# Sequence edits in a minibinder designed against ribonuclease VapC

Target, bacterial ribonuclease VapC: MTPDVNVLVAAFRSDHPHHIVARPWLEQAVAAVSSGTTLTVMPMVVASFLRLVTSPRIFRSPTPIEQAVDFVDALLAVPGVQLMELGSEWPRLRRLCLDKQFAGNLLPDAWLAAAVVHSGEHLVSFDRDFRKSINRAHFTLLEASA

Starting minibinder: PKKEIVKLLKEAYKNLKNEMSEEQREAATMAIYPPKREQIEIVLDNFKDLAEELKDESKKKFLEKIIKEIEEELKN

Structure prediction before any mutation:
């Protein structure tokens, strides 16, 4: 399975409103790798994570880049957690752009959806809009805390 | 007033999410669970920047109205 950026941001920042849901999810996902599940991290998700947690446009006290990098390093250091190699998903992303008119600010989500579908991964996210581009058999919506 | 601000933020998000950057979307969704003044102020600054960037005049006027309404609610 693979987490969307909003899951990683929420798991990392204790002041994120979804932290109480996302942090236990991530801890359980990491623990389950030793028992035969996989945890895959998408490269575009890493890039977005680093940008979002360091942004004063989101957090009044942004994360220093060094601390954000340390979190990613610690996650990828877990045996069985892997950073996925991408590129072969381009035909699917191309199709989304031409057929469904994904452009501009929609493109990061479109690329992630293309990578998930192409690789046969399972996406976990707080964003229900992924149901429009990913079959529900490959998508889990995390419930935000009430 | 916080309930009215949440309603205004949701309305802006629904109509303009495709115009928002990833950062703007993340900040906006955080501001409604539960709303905090500090987070609302961050979102207002983001909305002002978005209003300056918007080329669609009707979307620009819509967002400027939302900004004004939220600012008025914060005074109460």
């Amino acid at each position: 399975m693979t987490p969307d950026v909003n899951v990683l941001v929420a798991a990392f920042r204790s002041d994120h409103p979804h932290h109480i849901v996302a942090r236990p999810w991530l801890e359980q996902a990491v623990a389950a790798v030793s028992s035969g599940t996989t945890l895959t991290v998408m490269p575009m998700v890493v890039a977005s994570f680093l940008r979002l947690v360091t942004s004063p446009r989101i957090f009044r006290s942004p994360t220093p880049i060094e601390q954000a990098v340390d979190f990613v390093d610690a996650l990828l250091a877990v045996p069985g957690v892997q950073l996925m190699e991408l590129g072969s998903e381009w035909p699917r992303l191309r199709r989304l752009c031409l057929d469904k008119q994904f452009a501009g600010n929609l493109l990061p989500d479109a690329w992630l959806a293309a990578a998930v579908v192409h690789s046969g991964e399972h996406l976990v996210s707080f964003d229900r809009d992924f149901r429009k581009s990913i079959n529900r058999a490959h998508f889990t919506l995390l419930e935000a805390s009430a | 007033p916080k309930k009215e601000i949440v309603k205004l933020l949701k309305e802006a998000y629904k109509n303009l999410k495709n115009e928002m950057s990833e950062e703007q979307r993340e900040a906006a969704t955080m501001a409604i669970y539960p709303p905090k003044r500090e987070q609302i102020e961050i979102v207002l600054d983001n909305f002002k920047d978005l209003a300056e960037e918007l080329k669609d005049e009707s979307k620009k006027k819509f967002l400027e109205k939302i900004i004004k309404e939220i600012e008025e609610e914060l005074k109460n």

All structures were computed rather than measured, so every effect on binding is a prediction.

1. The edit E26->M was predicted to strengthen binding. In the binder's second helix, E26 had hydrogen-bonded to target H16 and touched I58. Methionine gave up that bond but reached target N6, V9 and L52 as well as I58. A flexible, nonpolar side chain probably suited this largely hydrophobic patch better than a carboxylate. The variant became the running best.

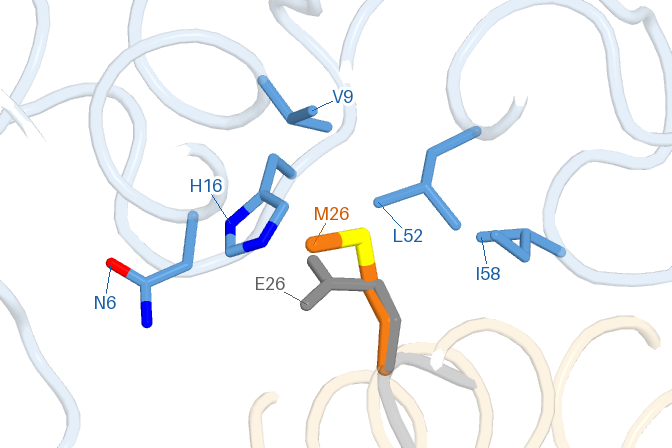
E26->M beside target N6, V9, H16, L52 and I58, with the old side chain gray, the new one orange and target residues blue. The close-ups each come from a single predicted structure, whose polar contacts are dashed; only those that persist from model to model count as bonds in the text.

2. With K17->I, E19->Q and I42->M, predicted affinity fell sharply. Isoleucine could not keep binder K17's salt bridge to target D129, a plausible cost. Binder Q19 retained the backbone hydrogen bond to target N105, and binder M42 added contact with target F59. Elsewhere, binder E23 and M26 both lost touch with target L52. The edits were dropped.

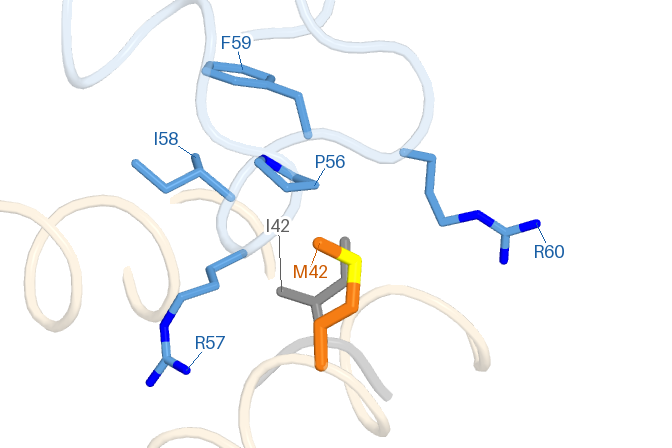
I42->M beside target P56, R57, I58, F59 and R60.

3. The variant carrying K17->E, R25->Y and M30->L scored far below the running best and had no reliable binding pose. Binder K17 and R25 had formed salt bridges with target D129 and D109, while binder M30 had rested against target H16, P17 and F59. Removing both positive charges from beside these aspartates may have been responsible.

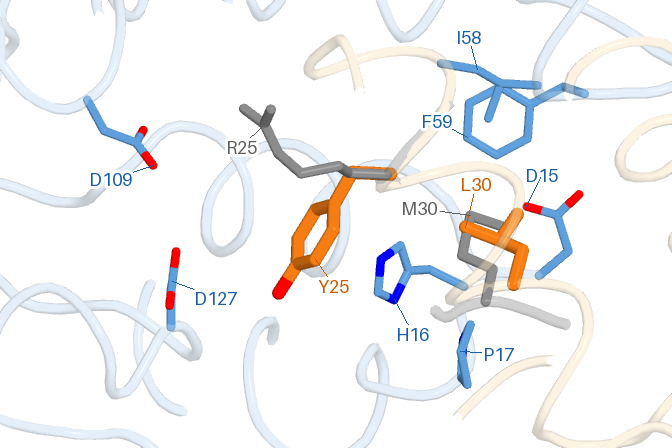
M30->L and R25->Y with target D15, H16, P17, I58, F59, D109 and D127.

4. M20->R, I42->L and N46->H together made the modelled interaction much weaker. The binder shifted, its position 20 lost a backbone hydrogen bond to target N105, and its L42 only grazed target P56 through I58. Binder H46 kept the hydrogen bond to the backbone of target R57 but not asparagine's bond to the side chain. The running best was retained.

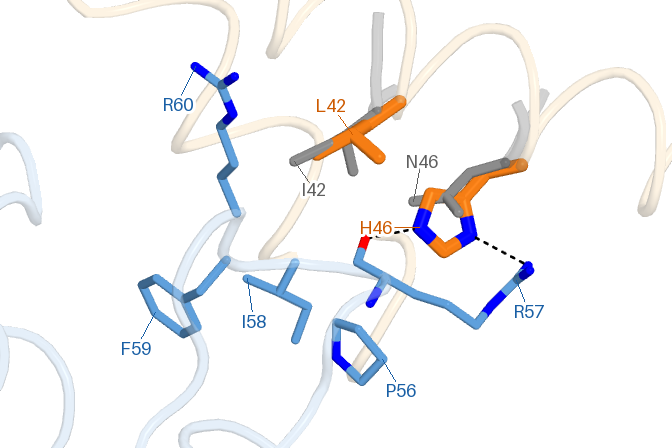
I42->L and N46->H along target residues P56 through R60.

5. Predicted binding was greatly reduced by A27->V, Q39->E and I42->R. Binder V27 still touched target I58, but binder E39 lost glutamine's hydrogen bond to the I58 backbone, which a carboxylate cannot donate. Binder R42 bonded to that backbone instead, yet lay near the like charge of target R60, a possible source of repulsion. None was kept.

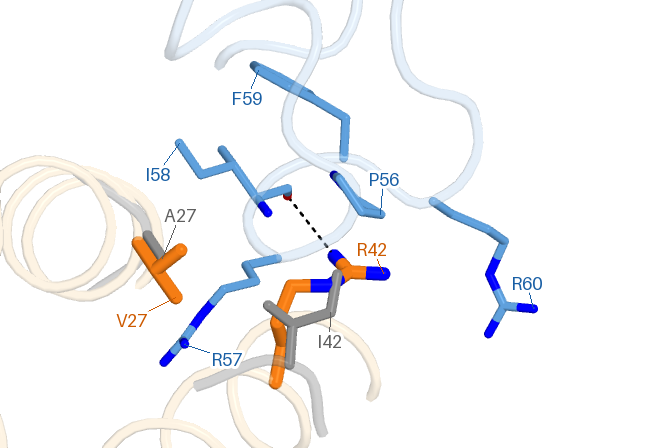
I42->R and A27->V near target R57, I58, F59 and R60.

6. Combining N46->K, E53->K and F62->I lowered predicted affinity steeply and left the pose uncertain. Of these binder positions, only N46 had engaged the target consistently, hydrogen-bonding to the backbone and side chain of R57. Lysine there may have repelled the arginine, although the other edits could have disturbed the binder's fold. The set was discarded.

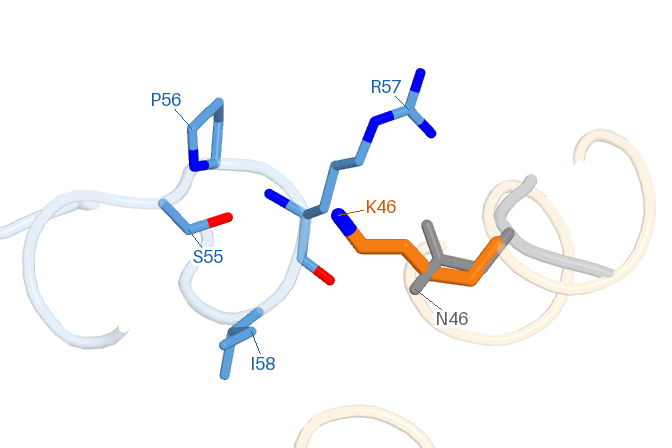
N46->K near target S55, P56, R57 and I58, with the variant overlaid on the earlier design's pose.

7. I42->L alone left predicted binding essentially unchanged. In the binder's third helix, leucine kept isoleucine's contacts with target R57 and R60 but lost I58, while binder K17 and E23 gained salt bridges to target D127 and R57. The position appeared to tolerate either branched hydrophobe, so this edit alone was unlikely to explain variant 4. The running best kept isoleucine.

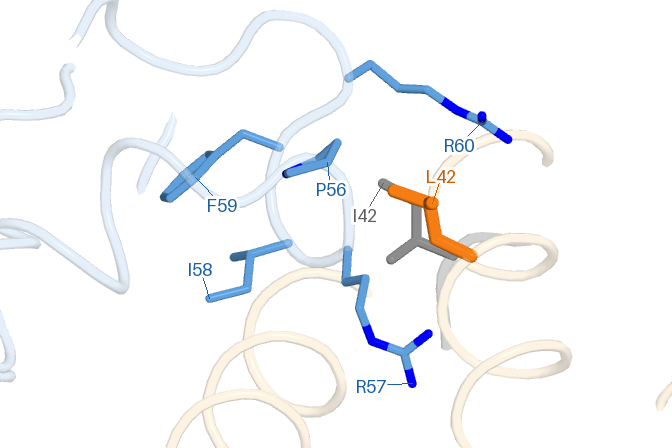
I42->L beside target R57, I58 and R60.

8. S21->A, E23->P and R25->A were predicted to weaken binding greatly, and no dependable pose emerged. Binder S21 had made little contact, but binder E23 had hydrogen-bonded to target S55, and binder R25 had engaged target N105 and D109. The new side chains could supply none of these polar bonds. The edits were set aside.

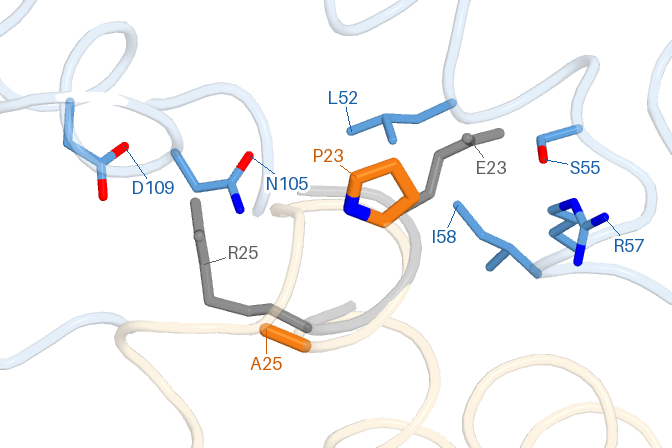
E23->P and R25->A near target S55, I58, N105 and D109, superimposed on the earlier pose.

9. With N18->L, S21->L and E23->Q, the design scored far below the running best and could not be placed with confidence. Binder N18 had leaned on target L106, and binder E23 on target L52, S55 and I58. These contacts did not explain the size of the loss, though replacing the binder's loop serine may have destabilized the start of its second helix.

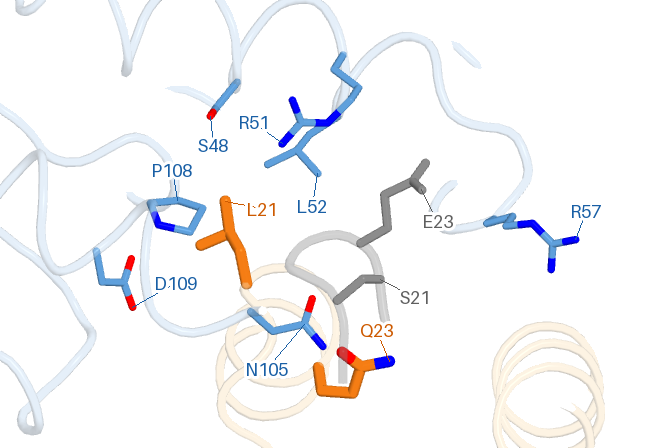
E23->Q and S21->L near target L52, R57, N105 and P108, overlaid on the earlier pose.

10. The modelled interaction became far weaker with M20->E, R25->N and M26->L, and the pose was unresolved. Asparagine could not reproduce binder R25's salt bridge to target D109, and branched leucine may have fitted the patch around target V9, L52 and I58 less well than methionine. The separate effects were unknown, and all were dropped.

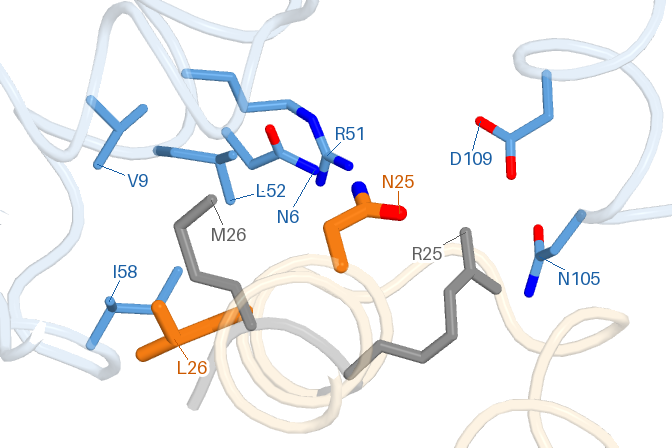
M26->L and R25->N with target V9, L52, I58, N105 and D109.

11. Predicted affinity rose with E22->Q, K36->E and K60->R. Binder E22 had formed a salt bridge with target R51 but also sat near acidic D109. Glutamine hydrogen-bonded to target S48 and R51 and touched P108, plausibly relieving repulsion while preserving polar contact. The other edited positions had no persistent target contact, though their contribution could not be excluded. All three entered the running best.

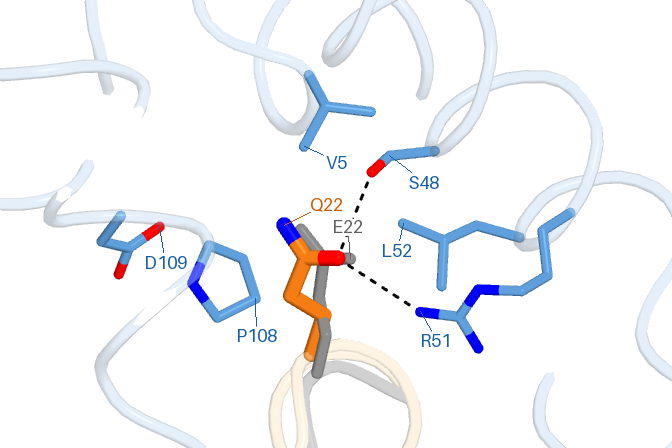
E22->Q among target S48, R51, L52, P108 and D109.

12. M26->L, A27->D and Y33->L reduced predicted binding markedly, leaving no trustworthy pose. Binder A27 had sat against target I58, a nonpolar neighbor probably ill suited to aspartate, and binder Y33 had covered target P17. As in variant 10, the effect of leucine at binder position 26 was not isolated. The edits were not kept.

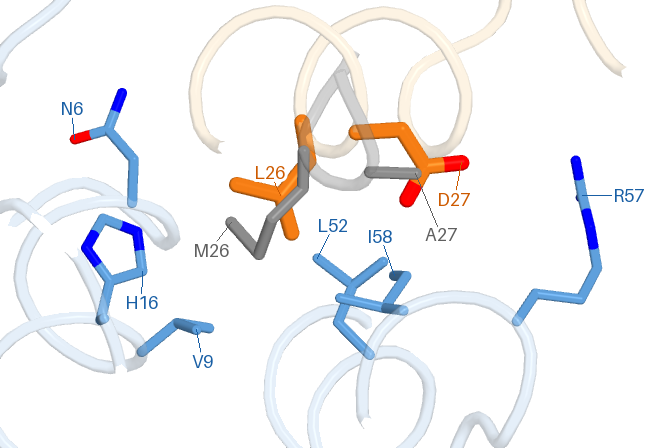
M26->L and A27->D near target V9, H16, L52 and I58.

13. A large drop in predicted affinity followed M20->S, M30->Y and E38->G. Binder Y30 kept methionine's contacts and added a hydrogen bond to target D15, while binder position 20 remained peripheral. Glycine removed binder E38's salt bridge to target R60 and may also have loosened the third helix, which could have outweighed the new bond. The running best stood.

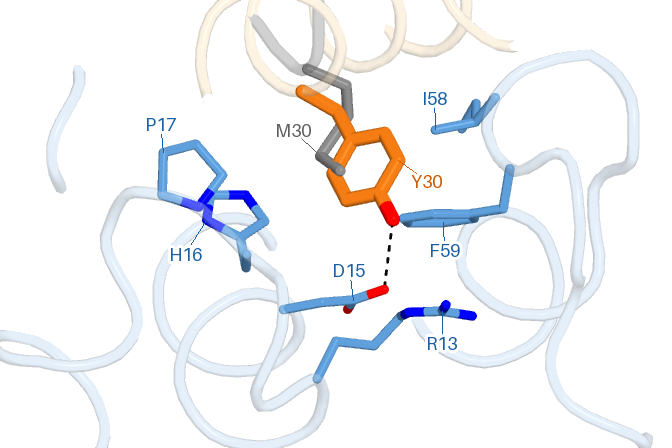
M30->Y beside target D15, H16, P17 and F59.

14. E52->K made no appreciable difference to predicted binding. Neither side chain at this position in the binder's third helix maintained contact with the target, which probably explained the tolerance of a charge reversal. Binder E23 lost its salt bridge to target R57 without evident cost. The edit was not carried forward.

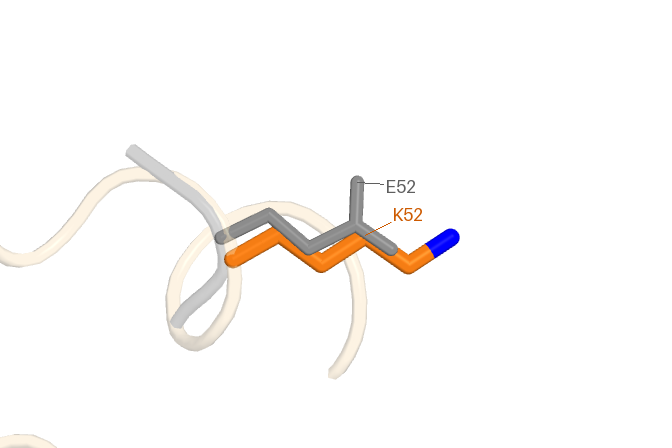
E52->K, with no target residue close enough to be drawn.

15. Predicted binding was improved by P34->N, I42->L and V43->L. Where proline had made no lasting contact, binder loop residue N34 hydrogen-bonded to the backbone of target D15. Binder L42 touched only target R60, and binder L43 stayed clear of the target. Since I42->L had been neutral earlier, the new bond was a plausible cause, though V43->L might have helped internal packing. This variant became the running best.

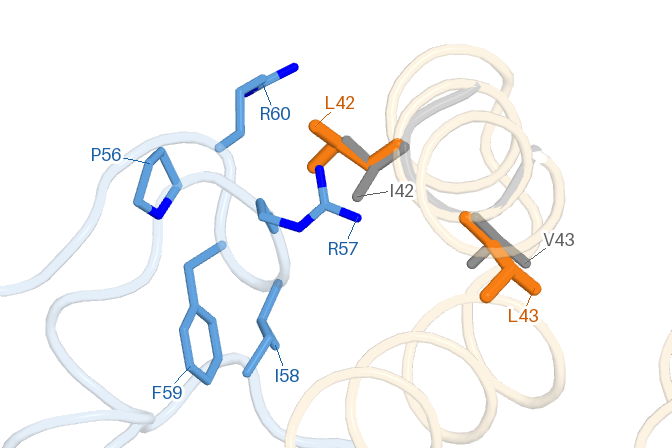
I42->L and V43->L near target R57, I58 and R60.

16. Q22->H, E23->F and D45->T scored far below the running best, with no credible pose. Binder Q22 had hydrogen-bonded to target S48, and binder E23 had engaged target S55 and R57 through polar contacts that phenylalanine cannot make. Binder D45 had been marginal. Bulky rings at adjacent interface positions may also have crowded the site. The edits were discarded.

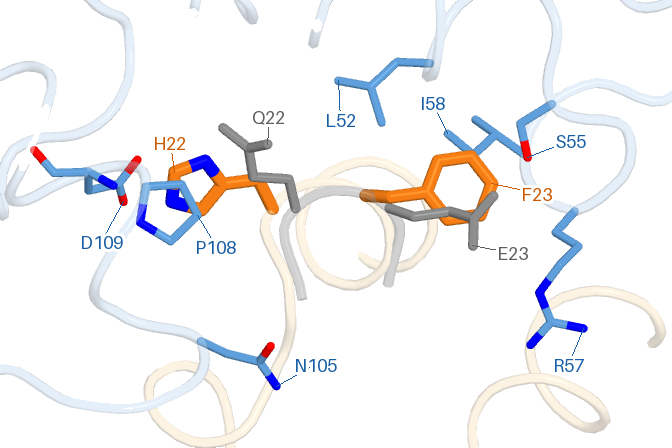
E23->F and Q22->H near target L52, S55, R57 and P108, superimposed on the earlier pose.

The best design overall was variant 15, which carried E22->Q, E26->M, P34->N, K36->E, I42->L, V43->L and K60->R. It scored far above the starting design, and its interface was modelled with confidence.

Final sequence: PKKEIVKLLKEAYKNLKNEMSQEQRMAATMAIYNPEREQIELLLDNFKDLAEELKDESKRKFLEKIIKEIEEELKN

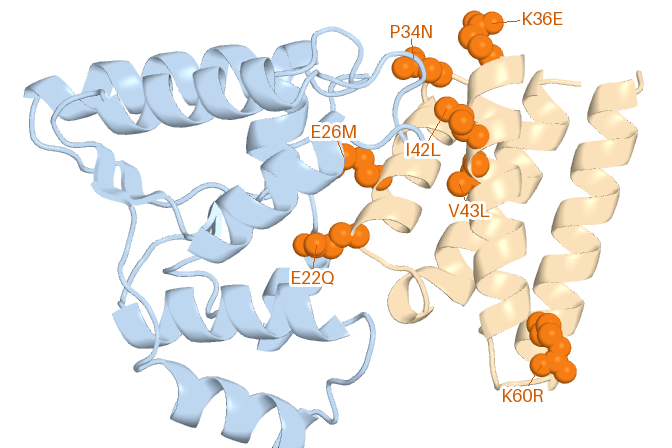
The final complex, with the target pale blue, the binder pale orange and side chains that differ from the start shown as orange spheres.

The predictions favored a nonpolar core on the binder's second helix: M26 against target V9, L52 and I58, small A27 against target I58, and M30 and Y33 over target P17. Only E26->M improved predicted binding as a lone edit, so the other preferences rest largely on grouped edits and modelled contacts.

Around that core, the models favored complementary charges, with binder K17 facing target D127 and D129, binder R25 facing target D109, binder E23 and D49 facing target R57, and binder E38 facing target R60. Neutral amides suited binder positions 22, 34, 39 and 46, which hydrogen-bonded to target S48, D15, I58 and R57, respectively. Binder position 42 accepted isoleucine or leucine. The predictions argued against removing the charges at binder positions 17, 23, 25 and 38, placing acidic side chains against the target's hydrophobic patch, or bringing positive ones up to its R57 and R60.